The target is a DUF2007 domain-containing protein from Gammaproteobacteria bacterium, possibly a single domain of it: MFSRIAYSTDIAEFVLMTALLRDHGIEVLDMMRAGHVSIAGVDHGFYVQVPESQMIKARRWLTDSEFSHCVITEKTG

The starting nanobody, numbered sequentially along its chain, is: QVQLQESGGGLVQSGGSLRLSCAASRNIDRIYLVGWYRQAPGNQRELVASIIRSGLAAYVDSVKGRFTISRDIAENTVYLQMNSLNPEDTAVYYCKGYEFSEDSTPKYWGKGTQVTVSS

A model of the two together, with the target as the first chain:
Amino acid sequence: MFSRIAYSTDIAEFVLMTALLRDHGIEVLDMMRAGHVSIAGVDHGFYVQVPESQMIKARRWLTDSEFSHCVITEKTG
Amino acid sequence: QVQLQESGGGLVQSGGSLRLSCAASRNIDRIYLVGWYRQAPGNQRELVASIIRSGLAAYVDSVKGRFTISRDIAENTVYLQMNSLNPEDTAVYYCKGYEFSEDSTPKYWGKGTQVTVSS
């Protein structure tokens, strides 16, 4: 089961977040499998998706990086 | 506000190498992400490689193993080393900077530098 932990409308940010997580042994769903289905005018962004078992670790790595602004938080943060 | 200037383009034979430079008019530490893009005639600009302030880099599949992006904080410059060039790498190469800002996310394009790879 994969969960969305970050979002960006910018492909450069998306590919770098993916590289960061994979460098730390976290599985990241690739663009072909991530379900980034854009209906015209609805969603043109990229979700970073990881296994639920790695969610906390993955979110921590992104929060401690230059991509903290991309992290989707479950609570007020 | 921030000015980006590409240089290092030119004509090179297939299998050759070039190093592109993207020099910033301000301290490059204000730019958290730099991306190299390229555009061939009739195509959209496409990402080639990107690097964040910490030095983590990412590449598109078509250039992995051949291109290396790096940054030099002291020189306020991001480099793209391009090896094993082939004619399909022919394009105008642009650098794009992403700056931290309060309410906006300023993004700056350079003017571009032409890279031509002959057979």

All structures and effects described here are computed, so real binding may differ.

## Y32H, L33I and A58D

In the binder's CDR1, Tyr32 hydrogen-bonds to target Glu13, and Leu33 rests against target Ala12, Glu13, Leu16 and Phe67. Ala58, in CDR2, touches target Val15 and Leu16. With all three changed, the predicted grip loosens, and no reliable pose emerges. Putting aspartate against two hydrophobic side chains is probably costly, though either CDR1 change could contribute.

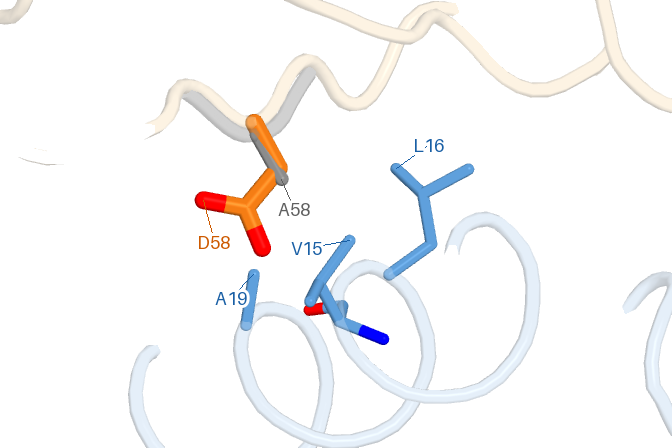
A58D is overlaid on the baseline pose near target Val15, Leu16 and Ala19, with the old side chain gray, the new one orange and target residues blue. Only one of the repeated predictions is pictured each time, with dashes for its possible hydrogen bonds; the text goes by what most predictions agree on, which may be fewer bonds.

## L33H and S50K

This mutant changes the starting design's Leu33 and its CDR2 residue Ser50, which both touch target Leu16. It is predicted to bind worse, and its placement is uncertain. A polar ring and a long, charged side chain likely make poor neighbors for that leucine.

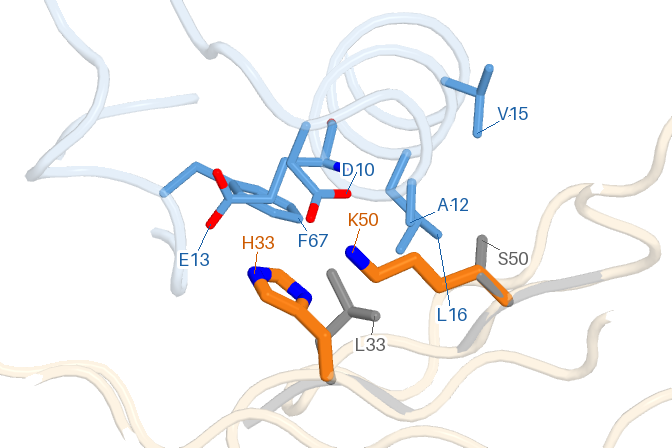
L33H and S50K are overlaid on the baseline pose near target Ala12, Glu13, Leu16 and Phe67.

## L33W and S50R

The same binder positions flanking target Leu16 now take tryptophan and arginine. The mutant is expected to associate less readily than the baseline, and has no dependable pose. Both side chains are much larger than the originals, so crowding is a plausible cause.

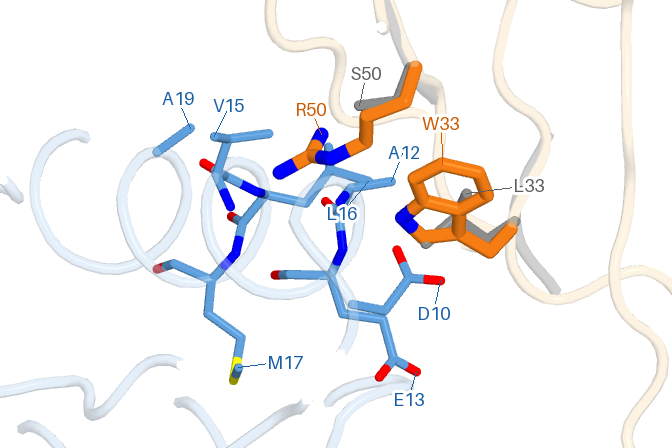
L33W and S50R are overlaid on the baseline pose near target Ala12, Glu13, Val15 and Leu16.

## L33W and A57W

Here the change at binder Leu33 is paired with one at Ala57, a CDR2 residue that only grazes target Leu16 and Ala19. The pair likely disfavors complex formation, and the pose is again unresolved. I suspect the bulk at 33, where leucine already has close neighbors, but the two tryptophans cannot be judged separately.

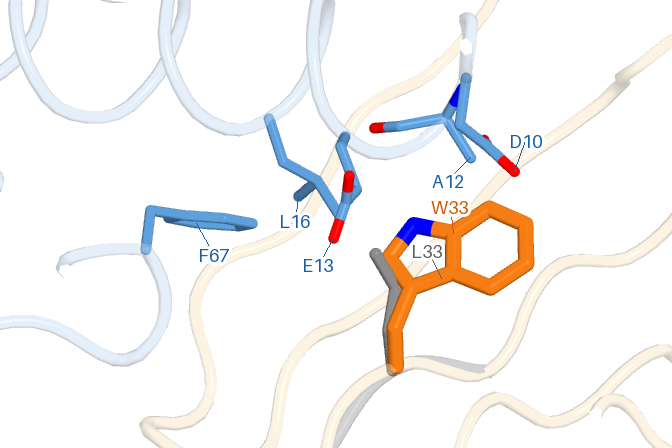
L33W is overlaid on the baseline pose near target Ala12, Glu13, Leu16 and Phe67.

## Y32F and I52D

Besides bonding to target Glu13, binder Tyr32 leans on Glu66 and His69. Ile52, in CDR2, lies against target Leu16, Glu66 and Phe67. The prediction is a setback, with no trustworthy complex to inspect. Phenylalanine lacks tyrosine's hydrogen-bonding hydroxyl, and aspartate would bring a negative charge close to Glu66. Either could be responsible.

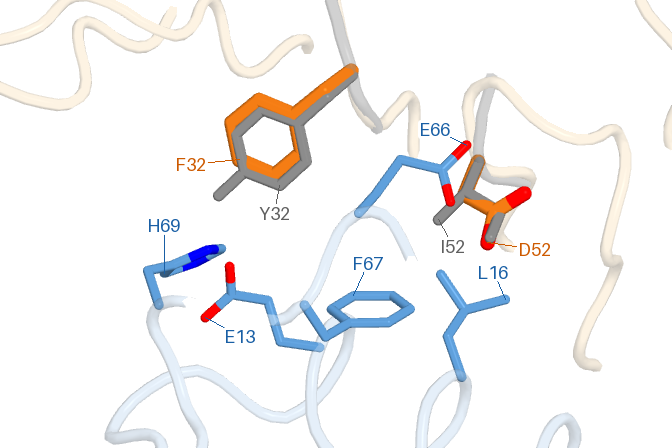
Y32F and I52D are overlaid on the baseline pose near target Glu13, Leu16, Glu66, Phe67 and His69.

## S50A, L56Y and A57F

These changes all fall in CDR2, where Ser50 touches target Leu16, Leu56 touches target Leu20, and Ala57 sits at the fringe. As I read the prediction, they are a non-event for binding, so the starting design remains the baseline.

Ala50 keeps the Leu16 contact, and Phe57 stays peripheral. Tyr56 reaches past Leu20 to target Asp23 and His24, hydrogen-bonding to the histidine. The contacts don't explain why this extra reach brings no net benefit.

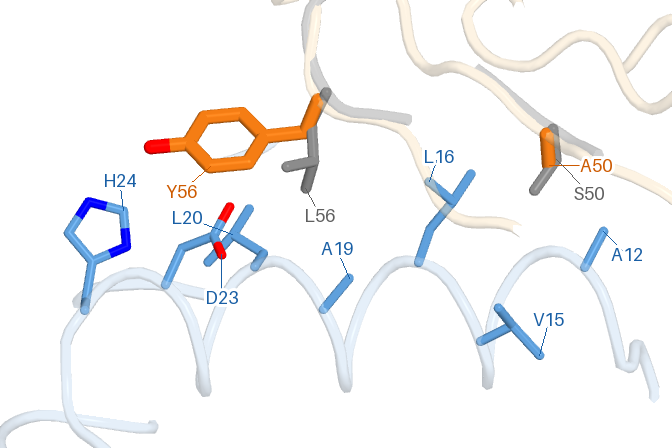
L56Y and S50A are shown with target Leu16, Leu20, Asp23 and His24.

## I52S, Y98H and T105I

Binder Ile52 sits against target Leu16, Glu66 and Phe67. In CDR3, Tyr98 touches and hydrogen-bonds to target Asp10, while Thr105 has no lasting contact. The modelled grip tightens greatly, and all three changes enter the baseline.

Ser52 trades packing for a hydrogen bond to Glu66, and binder Ser54 now bonds to that glutamate too. His98 preserves the Asp10 interactions, Ile105 reaches target His69, and binder Ser50 picks up target Ala12. A small hydroxyl at 52 may let CDR2 settle around the carboxylate, although the credit belongs to the three changes together.

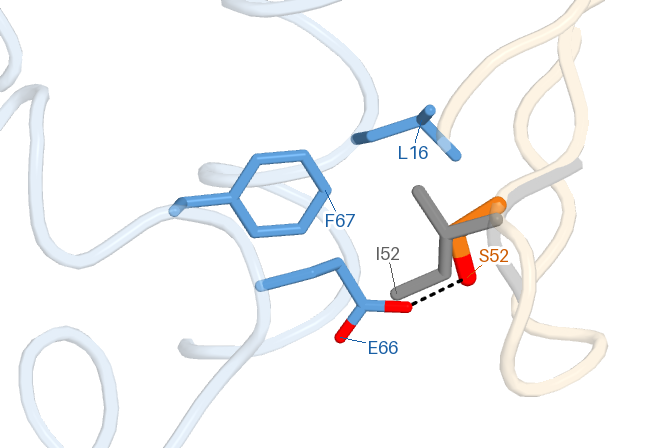
I52S is shown with target Leu16, Glu66 and Phe67.

## Y32F and L56G

In the new baseline, binder Tyr32 hydrogen-bonds to both Glu13 and His69 of the target, and Leu56 covers target Leu16, Ala19 and Leu20. This mutant is predicted to bind far worse and cannot be placed with confidence. Losing the hydroxyl at 32 and the whole side chain at 56 probably removes polar and hydrophobic support at once.

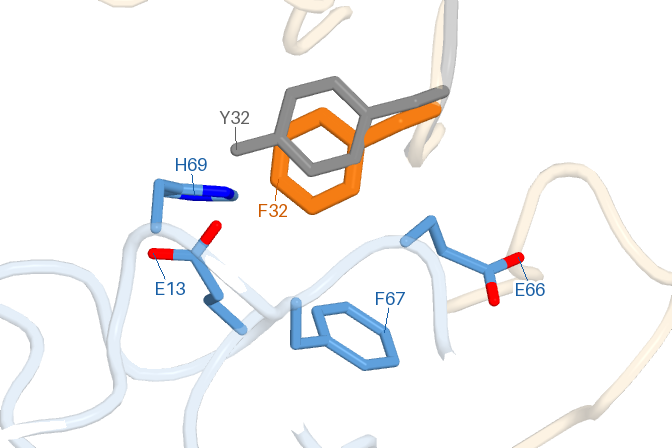
Y32F is overlaid on the baseline pose near target Glu13, Glu66, Phe67 and His69.

## L56I and I105L

Binder Leu56, over target Leu16, Ala19 and Leu20, and binder Ile105, against target His69, each become their isomer. The mutant is expected to associate more readily, and it becomes the baseline. Both positions keep their partners, while binder Ser52 gains contact with target Phe67. Different branching may give a snugger fit, but the contacts say little about which change helps.

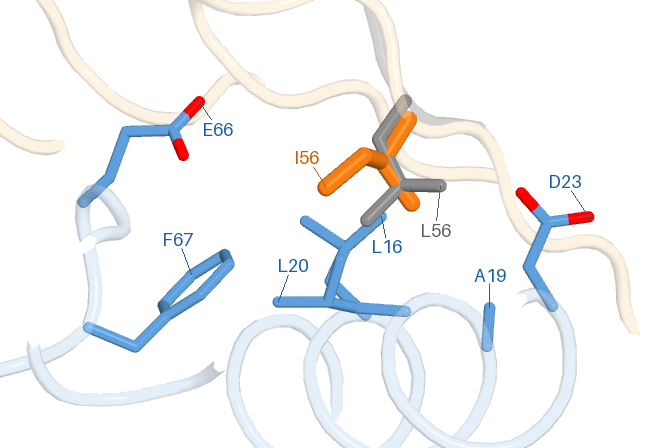
L56I is shown with target Leu16, Ala19, Leu20 and Phe67.

## Y32H, L33W and F100H

Binder Tyr32 bonds to target Glu13 and His69, Leu33 touches target Ala12, Glu13 and Leu16, and CDR3's Phe100 lies against target Glu66 and His69. These changes likely disfavor complex formation, and strongly.

His32 keeps only its Glu66 contact, and His100 disengages. Trp33 extends to target Asp10, while binder His98 loses its hold there. The tryptophan may be displacing His98 while the smaller rings fall short of His69.

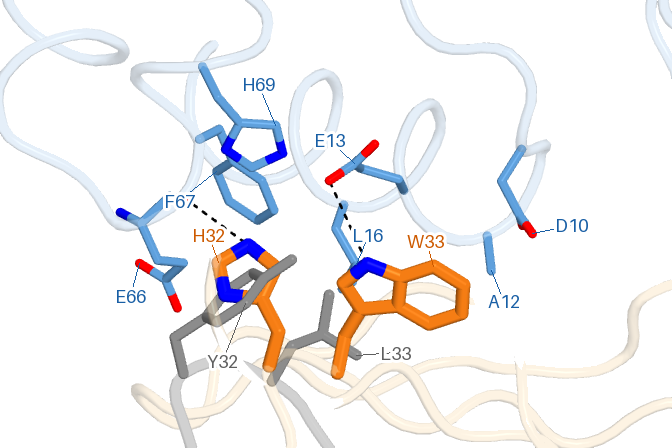
L33W and Y32H are shown with target Asp10, Glu13, Leu16, Glu66 and His69.

## Y32W, H98R and K107F

This mutant replaces binder Tyr32, with its bonds to target Glu13 and His69, along with His98, bonded to target Asp10, and Lys107, which only brushes Asp10. The computed result is a setback.

Trp32 lies against target Glu66, Phe67 and His69 without the tyrosine's hydrogen bonds. Arg98 forms salt bridges to Asp10 and Glu13, and Phe107 makes no stable contact. The new charge pairs apparently fail to offset what is lost, perhaps because exposed salt bridges compete with water.

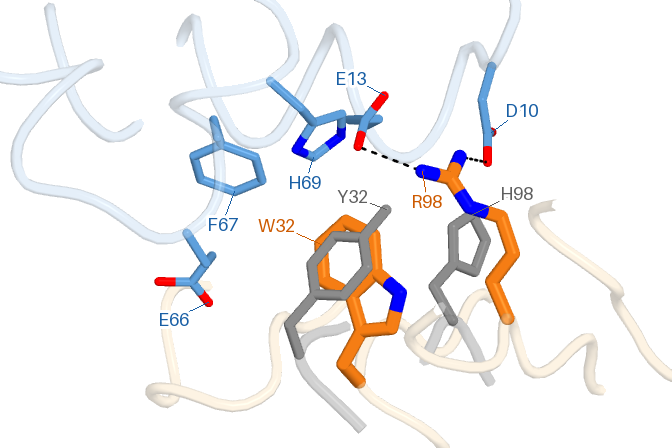
Y32W and H98R are shown with target Asp10, Glu13, Glu66, Phe67 and His69.

## Y32G and L33V

Both CDR1 residues shrink: Tyr32, which bridges target Glu13 and His69, and Leu33, which sits on target Ala12, Glu13 and Leu16. I read the prediction as a loss for binding.

Val33 keeps the leucine's partners, but Gly32 engages nothing, and binder Lys96 loses its salt bridge to target Asp10. Binder Ser50 gains a bond to the backbone of target Ala12, evidently too little compensation. The missing tyrosine is the likeliest cause.

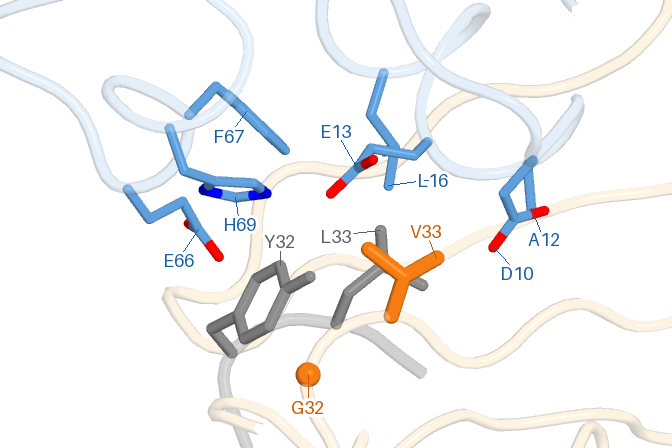
L33V and Y32G are shown with target Ala12, Glu13, Leu16 and His69.

## I28S and H98F

Ile28, in CDR1, has no lasting target contact, whereas binder His98 hydrogen-bonds to target Asp10. The predicted grip loosens sharply, leaving no credible pose. Tyrosine, histidine and arginine at 98 can all donate a hydrogen bond to aspartate. Phenylalanine cannot, which makes it the natural suspect.

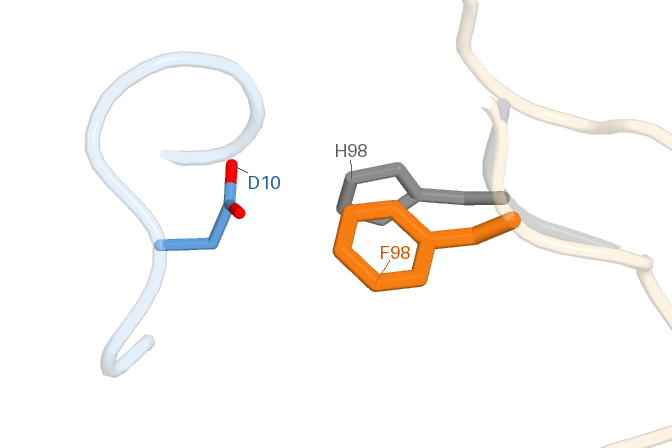
H98F is overlaid on the baseline pose near target Asp10.

## I28S and A57T

The change at the non-contacting binder Ile28 returns, now with one at Ala57, on the margin near target Leu16 and Ala19. The mutant is predicted to bind better, and both changes join the baseline.

Ser28 remains out of contact and Thr57 stays marginal, so the contacts do not explain the gain. Since I28S is tolerated here, H98F looks more firmly like the cause of the previous result.

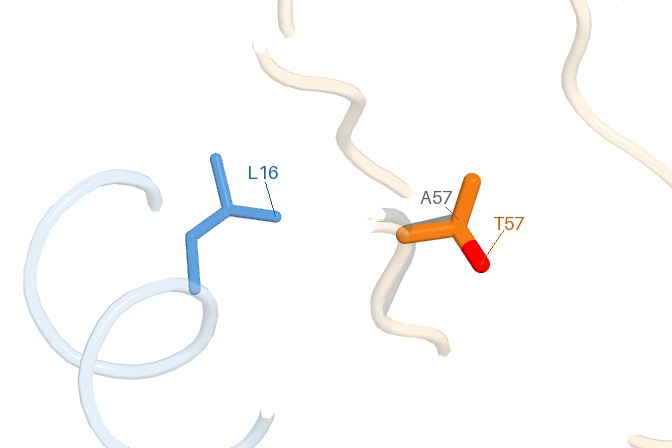
A57T is shown with target Leu16.

## S50M and S54K

Binder Ser50 touches target Leu16, and Ser54 hydrogen-bonds to target Glu66 through both side chain and backbone. The mutant is expected to associate far less readily than the baseline.

Met50 touches target Ala12 as well as Leu16, but framework Leu47 loses target Ile11 and Ala12. Lys54 reaches the backbone of target Asp64, giving up the side-chain bond to Glu66. Methionine may wedge the framework away while lysine overshoots the glutamate.

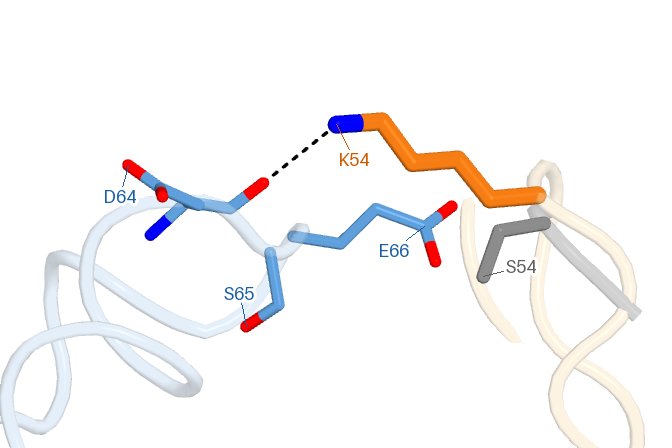
S54K is shown with target Asp64, Ser65 and Glu66.

## S52L and A58N

Binder Ser52 bonds to target Glu66 and touches Phe67, while Ala58 rests on target Val15. The pair likely disfavors complex formation by a wide margin, and the pose becomes unreliable. Leucine cannot supply serine's hydrogen bond, and asparagine, like aspartate earlier, would set a larger polar group against the valine.

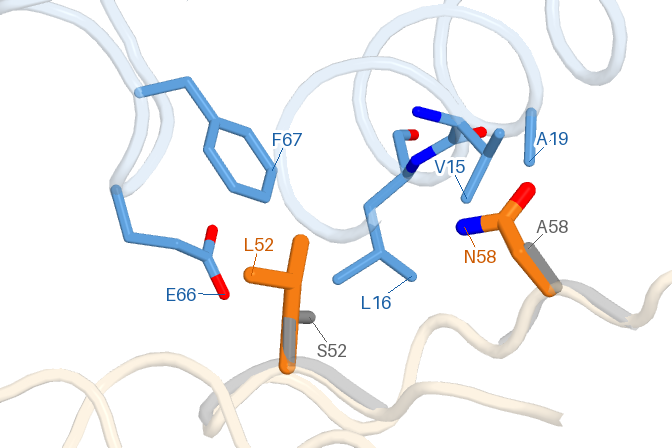
S52L and A58N are overlaid on the baseline pose near target Val15, Leu16, Glu66 and Phe67.

## S52R and R53N

Binder Ser52 and Arg53 both hydrogen-bond to target Glu66, the arginine through its backbone. The prediction is a major setback, with no convincing pose. Asparagine could in principle keep a backbone bond, so I suspect that arginine is too large for position 52, despite its complementary charge.

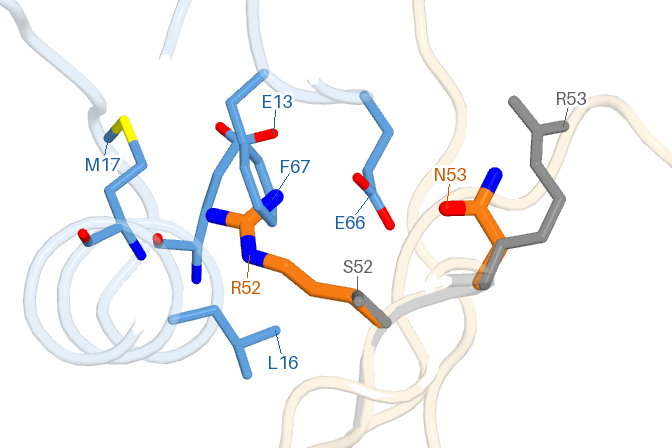
S52R and R53N are overlaid on the baseline pose near target Glu13, Leu16, Glu66 and Phe67.

## S54R, K96A and F100H

Binder Ser54 bonds to target Glu66, Lys96 forms a salt bridge with target Asp10, and Phe100 lies against target Glu66 and His69. To my eye, the prediction shows a heavy loss for binding.

The nanobody shifts position. Arg54, like lysine before it, finds the backbone of target Asp64 and drops the side-chain bond to Glu66. Ala96 loses Asp10, His100 only skims Glu66, and binder Tyr32 no longer bonds to His69. Several anchors seem to weaken together.

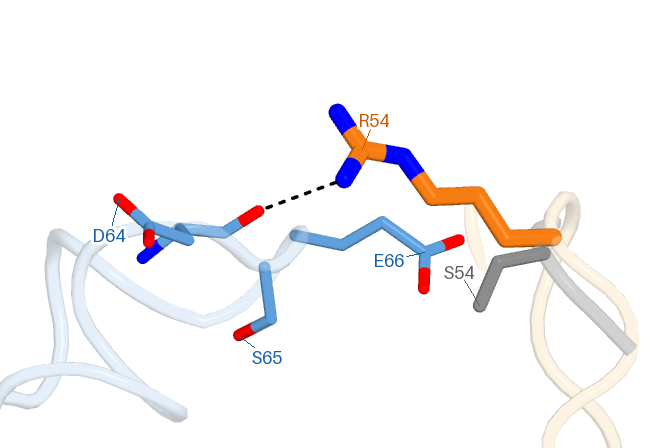
S54R is shown with target Asp64, Ser65 and Glu66.

## What the target asks of a binder

The best design carries I28S, I52S, L56I, A57T, Y98H and T105L. It has a confidently modelled interface and is predicted to bind far better than the start: QVQLQESGGGLVQSGGSLRLSCAASRNSDRIYLVGWYRQAPGNQRELVASISRSGITAYVDSVKGRFTISRDIAENTVYLQMNSLNPEDTAVYYCKGHEFSEDSLPKYWGKGTQVTVSS

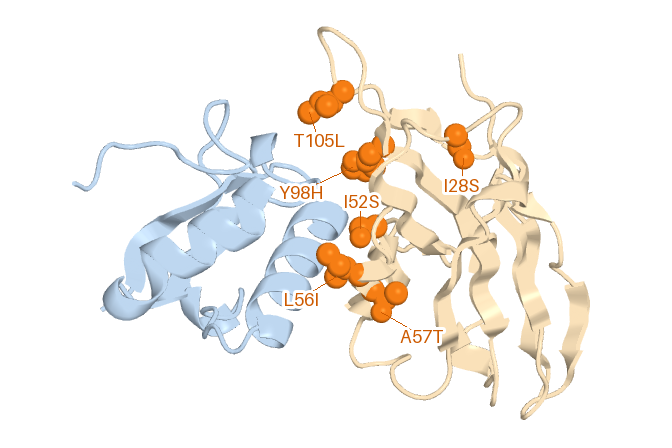
The final complex shows the target in pale blue and the binder in pale orange, with orange spheres marking side chains that differ from the start.

The predictions favor modest side chains over the target's helical patch of Ile11, Ala12, Val15, Leu16 and Leu20. The binder covers it with aliphatic residues at 33, 47 and 56 and small ones at 50 and 58.

The target's polar residues call for well-placed hydrogen-bond donors. Glu66 is met by binder Ser52, Ser54 and the backbone at 53 and 54. Asp10 pairs with binder Lys96 and a donor at 98, histidine in the best design. Binder Tyr32 links target Glu13 to His69, and Phe100 and Leu105 pack against that histidine.

Because changes always came in groups, the warnings are inferences. The predictions argue against replacing binder Tyr32 or Phe100, adding bulk at 33 or 50, stripping the side chain from 56, putting larger polar groups at 58, or removing the donor at 98. They also discourage exchanging the serines at 52 and 54 for long basic residues: even beside a glutamate, fit appears to matter more than opposite charge.